# Residue replacements in a minibinder against ribosomal silencing factor RsfS

Target, ribosomal silencing factor RsfS: MTASAEARETALIAAQAAADKLATDVSILDVSDRLAITDAFVLTSAPNERQVQSIVDAVEESLREHGVKPVRREGVAEGRWVLLDFVDVVVHVQHTEERAYYALERLWKDCPVIPFTDRDAPPAASAPAPSSDDASDDDRTADAAVDAGPGETDR

Starting minibinder: SKEEEFEEYVEELRRQGVDEKLIERLIEKFRRNPEILLLVRILMVLIEKGLSLEGIEEFIEIIIESQ

Predicted structure:
Amino acid sequence: MTASAEARETALIAAQAAADKLATDVSILDVSDRLAITDAFVLTSAPNERQVQSIVDAVEESLREHGVKPVRREGVAEGRWVLLDFVDVVVHVQHTEERAYYALERLWKDCPVIPFTDRDAPPAASAPAPSSDDASDDDRTADAAVDAGPGETDR
Amino acid sequence: SKEEEFEEYVEELRRQGVDEKLIERLIEKFRRNPEILLLVRILMVLIEKGLSLEGIEEFIEIIIESQ
């Protein structure tokens, strides 16, 4: 069983909205073999509650523009573990501390990955995979040419 | 209340057939750290979406093993 074309499209739109707000570790999992109602899980994170809420807002707005609205929200007030339920797609926006600590994506470790490439990301082959990572910005500023910032080497 | 909400979720976990020892550990975890209720709410969403008993128990173990 595989995620439907509609669920994949919805998941890709959500993932791009999150990436546009600089979410980290954005990934999409095909969970259609594990869940009866939902086909795809979009996993995202951010280092603070304000950015978590910015991602939530962007995801909801982008999907609303495509005619998709959530049927359920959990954790919005707390801003550290937000689940947005769009029926065939679930989007999970987490604070990075909680994501690392609970590591809930290990529930899905055997699920296939639906490929996602941030349309604004620099090519991975020309910069080291930002193990830390940095904002995948963008243009030249922060990502590979970054003396002013701590920790990144310009080459 | 949060306690009443949690008790409802415990009853649902029993209906799903979750191992009672695991439920007792979850109850103790909630008593010491009530903020895990948000994680339990997420688990309820996943149950509604058809998560298997094995997946349910795995999720509960993750909650229990957290700080």

All structures and outcomes described here were predicted by computation, and none was measured.

## K49A/E65D

The K49A/E65D design gave a predicted loss and was not kept. Binder K49 had lain against target L35, I37, T38 and V90, with a salt bridge to D85 and hydrogen bonds to T38 and the V87 backbone. Alanine retained only a backbone hydrogen bond to target I37. The shorter D65 also lost the salt bridge to target R106, so either replacement could have contributed.

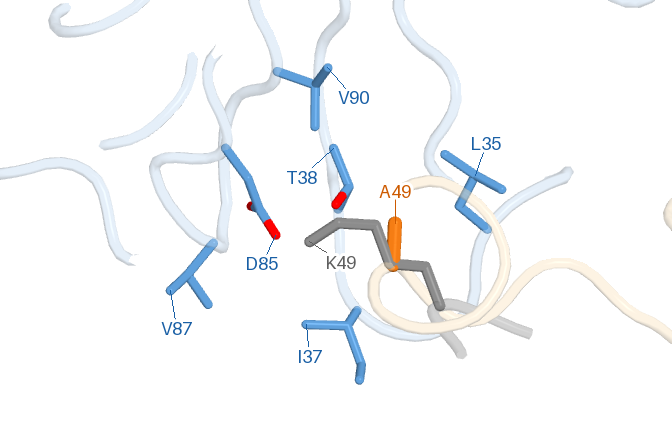
Binder K49A near target L35, T38 and D85, with the old side chain gray, the new one orange and target residues blue. Dashes in these pictures mark polar contacts in a single prediction; the text follows the consensus of the predictions, so the two can differ.

## L38K/E48R

Predicted affinity was higher with L38K/E48R, which became the parent sequence. Binder L38 had touched target G75 and W81, whereas lysine lay along W81 and Y102 and formed a salt bridge with E98. R48, however, brought a positive charge close to target R72 in place of a salt bridge. The benefit therefore probably came from position 38.

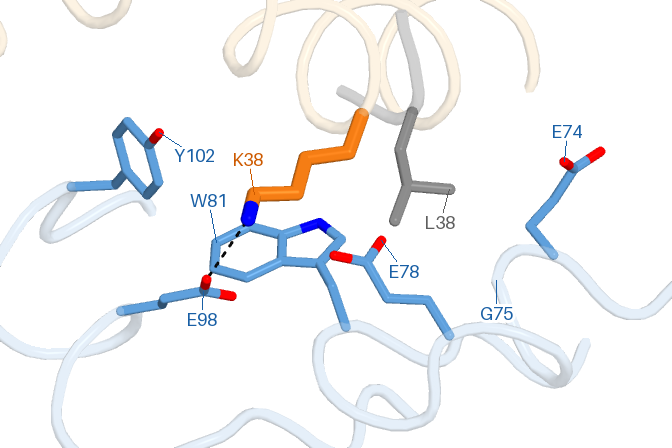
Binder L38K with target W81, E98 and Y102.

## K38E/R48E

K38E/R48E left predicted affinity essentially unchanged, and the parent sequence was retained. Binder E48 recovered its salt bridge to target R72, while E38 gave up target E98 and Y102 but touched V76 and hydrogen-bonded to W81. These effects may have cancelled. Because this design differed from the start only at position 38, glutamate also appeared preferable to leucine there.

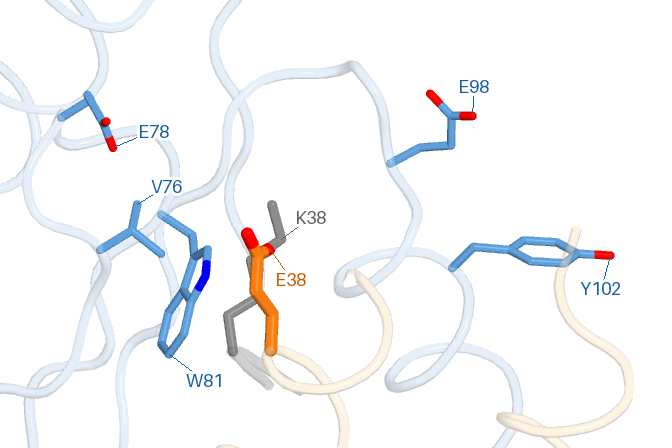
Binder K38E beside target V76, W81 and E98.

## N33S/K49E

A large predicted loss followed N33S/K49E, and the design was discarded. Binder E49 kept hydrogen bonds to target A36, I37 and T38, but lost the nonpolar contacts of lysine and placed a negative charge beside target D85. Binder N33 had only grazed the target from a loop, making the charge reversal the likelier cause.

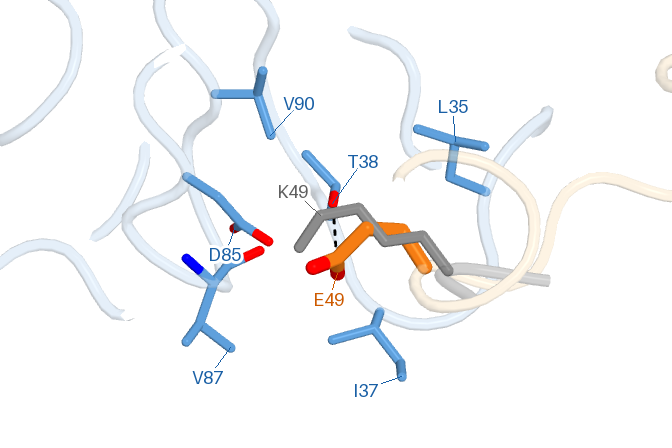
Binder K49E among target I37, T38 and D85.

## V45I/R48E

The V45I/R48E design was expected to be a stronger binder and became the parent sequence, with K38 carried along. Binder V45 had been only in marginal contact, whereas the larger isoleucine rested against target R72. E48 replaced a like-charge pairing with a salt bridge to the same arginine. Together they plausibly complemented both its hydrocarbon stem and its charged tip.

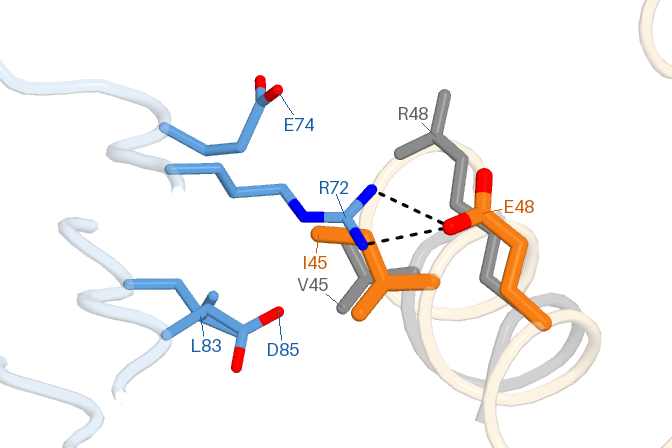
Binder V45I/R48E with target R72, E74 and L83.

## L39K/K49Y

With L39K/K49Y, predicted affinity was much lower, so the parent sequence stood. Binder Y49 hydrogen-bonded to target D85 but, being neutral, could not replace the salt bridge. K39 kept contact with target W81 and lost Y102, putting a charge where leucine had met both aromatic rings. Either replacement could have been costly.

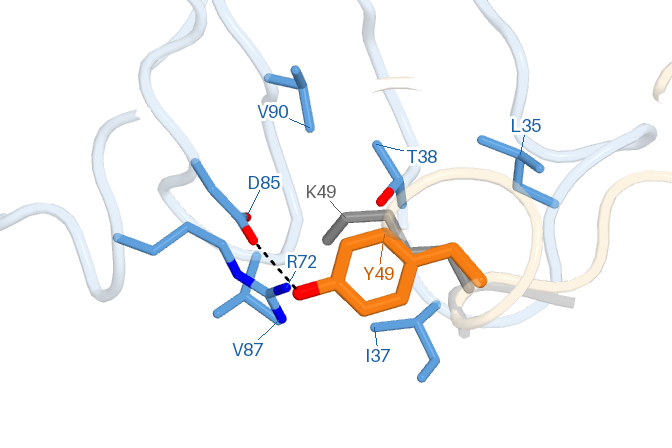
Binder K49Y near target L35, I37 and D85.

## L39D/I62T

L39D/I62T produced a large predicted loss and was dropped. Binder D39 no longer reached target W81 or Y102, and neighbouring K38 lost both rings too. In helix 4, T62 gained a hydrogen bond to target R106 but left L104 and L107. Small polar side chains seemed poor substitutes for hydrophobic ones at one or both sites.

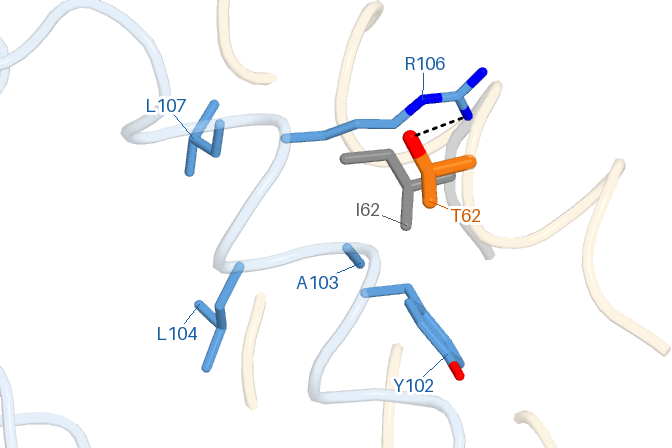
Binder I62T with target L104, R106 and L107.

## I36V/I62M

I36V/I62M was expected to give a much weaker binder and was not adopted. Binder position 36 made no persistent contact in either form, and M62 touched the same target residues as isoleucine: L104, R106 and L107. The salt bridge from binder E65 to target R106 disappeared, but the contacts did not clearly explain so large an effect.

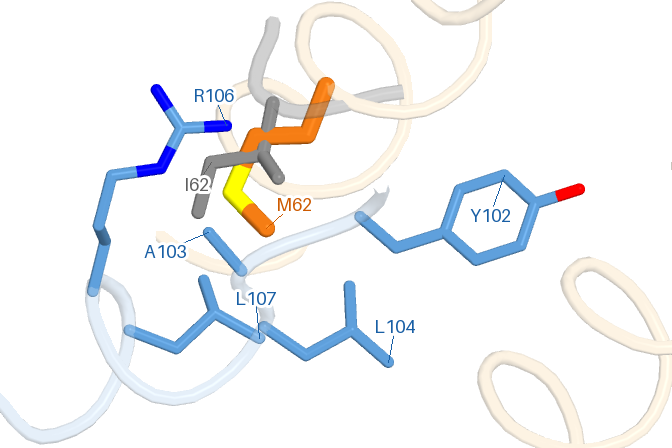
Binder I62M beside target L104, R106 and L107.

## I45V/E58I

Predicted affinity was far lower for I45V/E58I, and neither replacement was kept. Binder I58 exchanged a salt bridge with target R34 for nonpolar contact with L107. V45 still touched target R72, though with a smaller side chain. The lost charge pair, the reduced bulk or both may have been responsible.

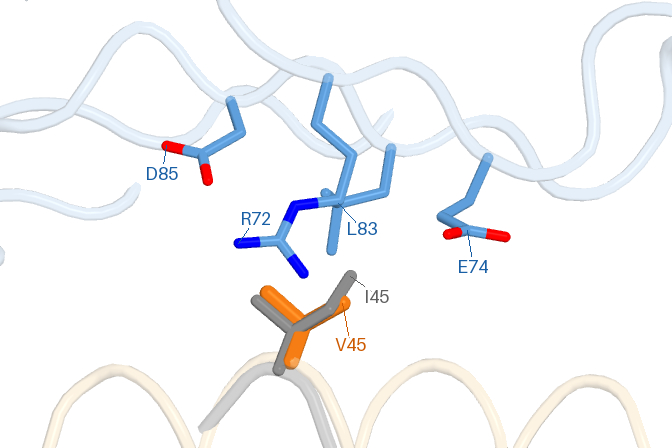
Binder I45V near target R72, E74 and L83.

## E48D/L51Q

The E48D/L51Q design showed a large predicted loss and was set aside. Binder D48 still paired with target R72, and Q51 still touched target L35. Elsewhere, however, binder I62 lost target L104 and binder E65 lost target R106. A shorter acid or a polar amide against leucine might have shifted the binder, although the local contacts offered no clear explanation.

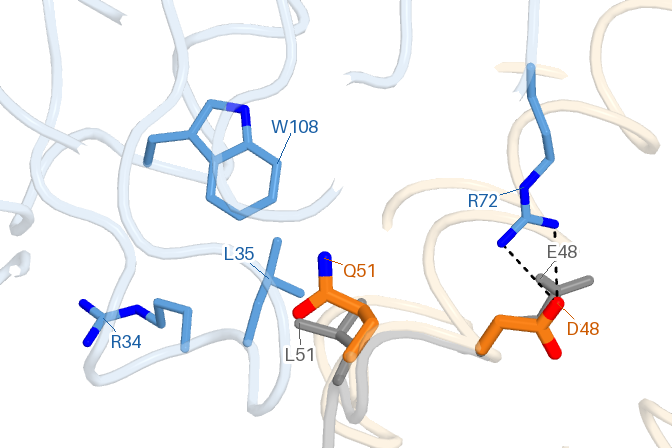
Binder E48D/L51Q with target L35, R72 and W108.

## N33D/F59V

N33D/F59V brought a predicted gain and became the parent sequence. Binder D33, like asparagine, only brushed target Y101 and Y102. V59 kept contact with target L107 but no longer reached L104, and binder Q67 ceased to rest against target Y101. These contacts did not account for the gain; the smaller residue at 59 may have let helix 4 settle more comfortably.

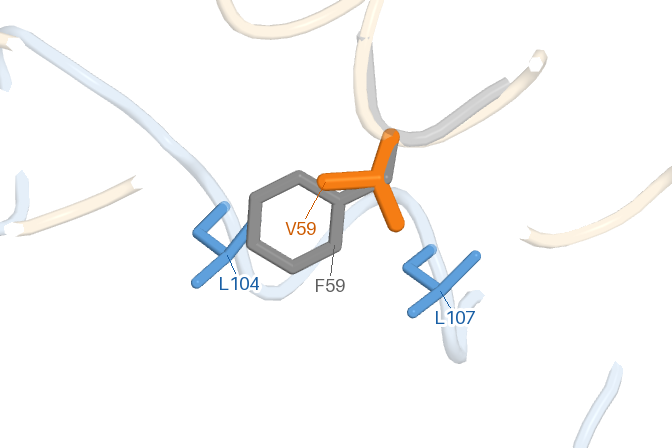
Binder F59V beside target L104 and L107.

## L46V/E58W

The design carrying L46V/E58W was expected to be a far weaker binder and was rejected. No reliable binding arrangement was predicted, leaving its contacts unknown. In the parent sequence, L46 had met hydrophobic target L35, F41 and W108, while E58 had paired with target R34. Shortening the former or making the latter bulky and neutral could have disrupted the fit.

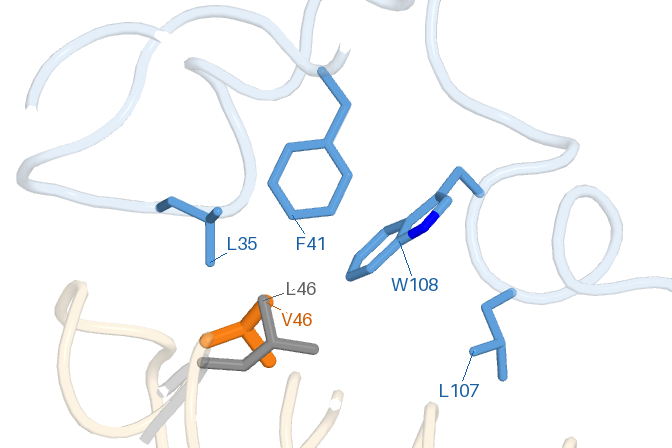
Binder L46V with target L35, F41 and W108.

## D33R/K49Y

For D33R/K49Y, predicted affinity was much lower, and the parent sequence remained. Binder R33 made no lasting contact. Y49 hydrogen-bonded to target R72 and D85, but lacked lysine's salt bridge and its hydrogen bonds to T38 and V87. As both designs containing Y49 fared poorly, tyrosine was the likelier cause.

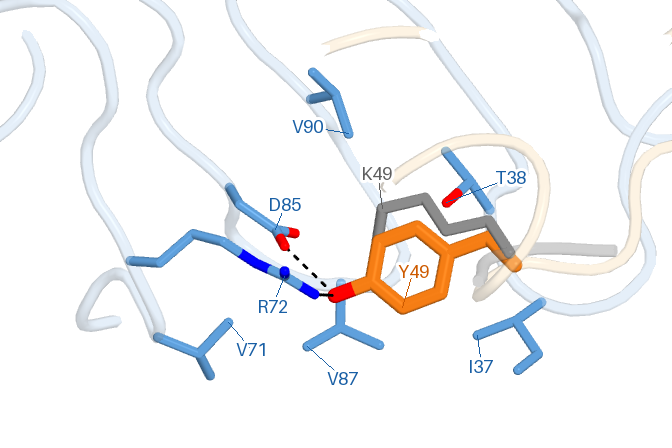
Binder K49Y among target R72, D85 and V87.

## L39K/L46I

L39K/L46I led to a large predicted loss and was not carried forward. Binder I46 kept all of leucine's partners. K39, however, touched target A100 instead of W81 and Y102, and binder K38 lost those rings as well, while K49 lost its hydrogen bond to target T38. This again suggested a need for hydrophobicity at 39, although altered branching at 46 may also have mattered.

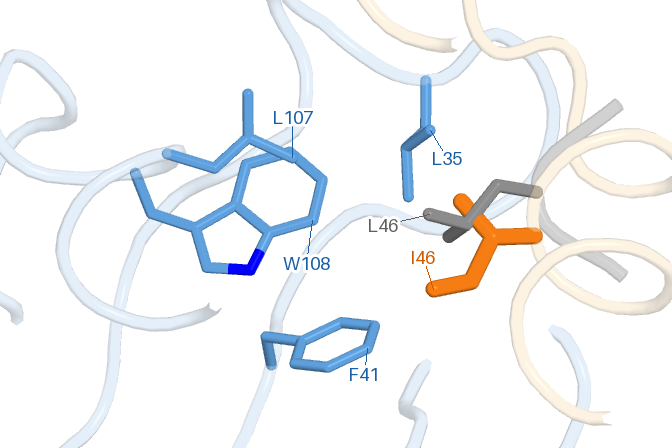
Binder L46I near target L35, F41 and W108.

## K49F/I62E

A much weaker binder was expected from K49F/I62E, which was discarded. Binder F49 made broad contact with target L35, F41, L83 and V90 but offered D85 no countercharge. E62 gained a salt bridge to target R106 while losing L104 and L107. Binder K38 and L39 also lost target W81, and K38 its bridge to target E98. The new interactions apparently could not compensate.

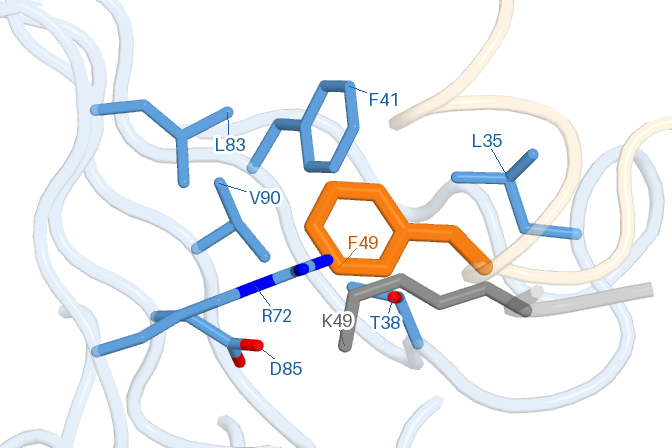
Binder K49F with target F41, L83, D85 and V90.

## I42F/I45Y

Predicted affinity was far lower with I42F/I45Y, so the parent sequence was kept. Binder F42 added target F41 and W108 to isoleucine's partners, and Y45 hydrogen-bonded to target D85. Meanwhile, binder L46, K49 and I62 lost target F41, V90 and L104, respectively. The larger rings may have gained their contacts by crowding out well-placed neighbours.

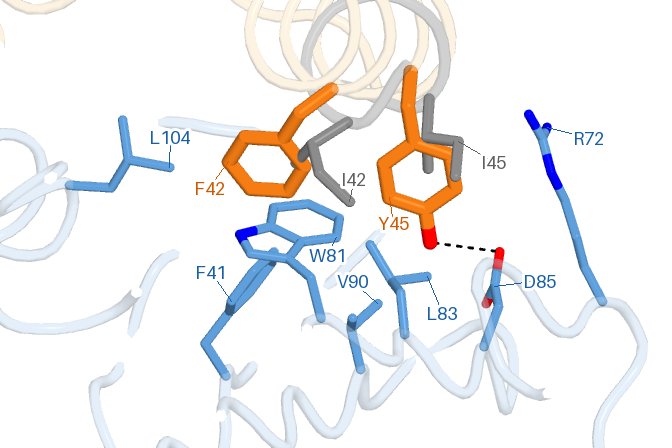
Binder I42F/I45Y among target F41, W81, L83 and D85.

## The final design and what the predictions favored

The best design carried N33D/L38K/V45I/F59V, with E48 restored, and was expected to be a much stronger binder than the start.

Final sequence: SKEEEFEEYVEELRRQGVDEKLIERLIEKFRRDPEILKLVRILMILIEKGLSLEGIEEVIEIIIESQ

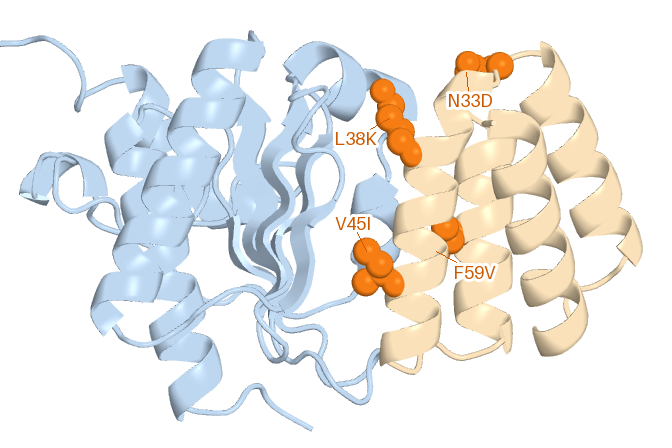
The final complex, with the target pale blue, the binder pale orange and side chains that differ from the start as orange spheres.

The predictions favored an interface carried by binder helices 3 and 4, built around medium-sized aliphatic side chains. Binder L39 covered target W81 and Y102, I42 met target W81, L83 and L104, L46 met target L35, F41 and W108, and I62 lay against target L104, R106 and L107. Valine sufficed at binder position 59.

Lysine at binder position 49 was the most consistent preference, probably because it combined a slender nonpolar stem with a charged tip that reached target D85. Every design with alanine, glutamate, tyrosine or phenylalanine there had lower predicted affinity. Further charge pairs joined binder K38, E48, E58 and E65 to target E98, R72, R34 and R106, respectively, with binder I45 also resting on R72. Position 38 tolerated glutamate as well.

Because replacements were made in pairs, these positional preferences remained inferences. Within that limit, the predictions argued against removing binder K49, placing charges at 39, making 62 polar, or introducing aromatic rings at both 42 and 45. Even conservative replacements at 46 and 62 accompanied large predicted losses, suggesting that RsfS rewarded a precise fit more than additional contacts.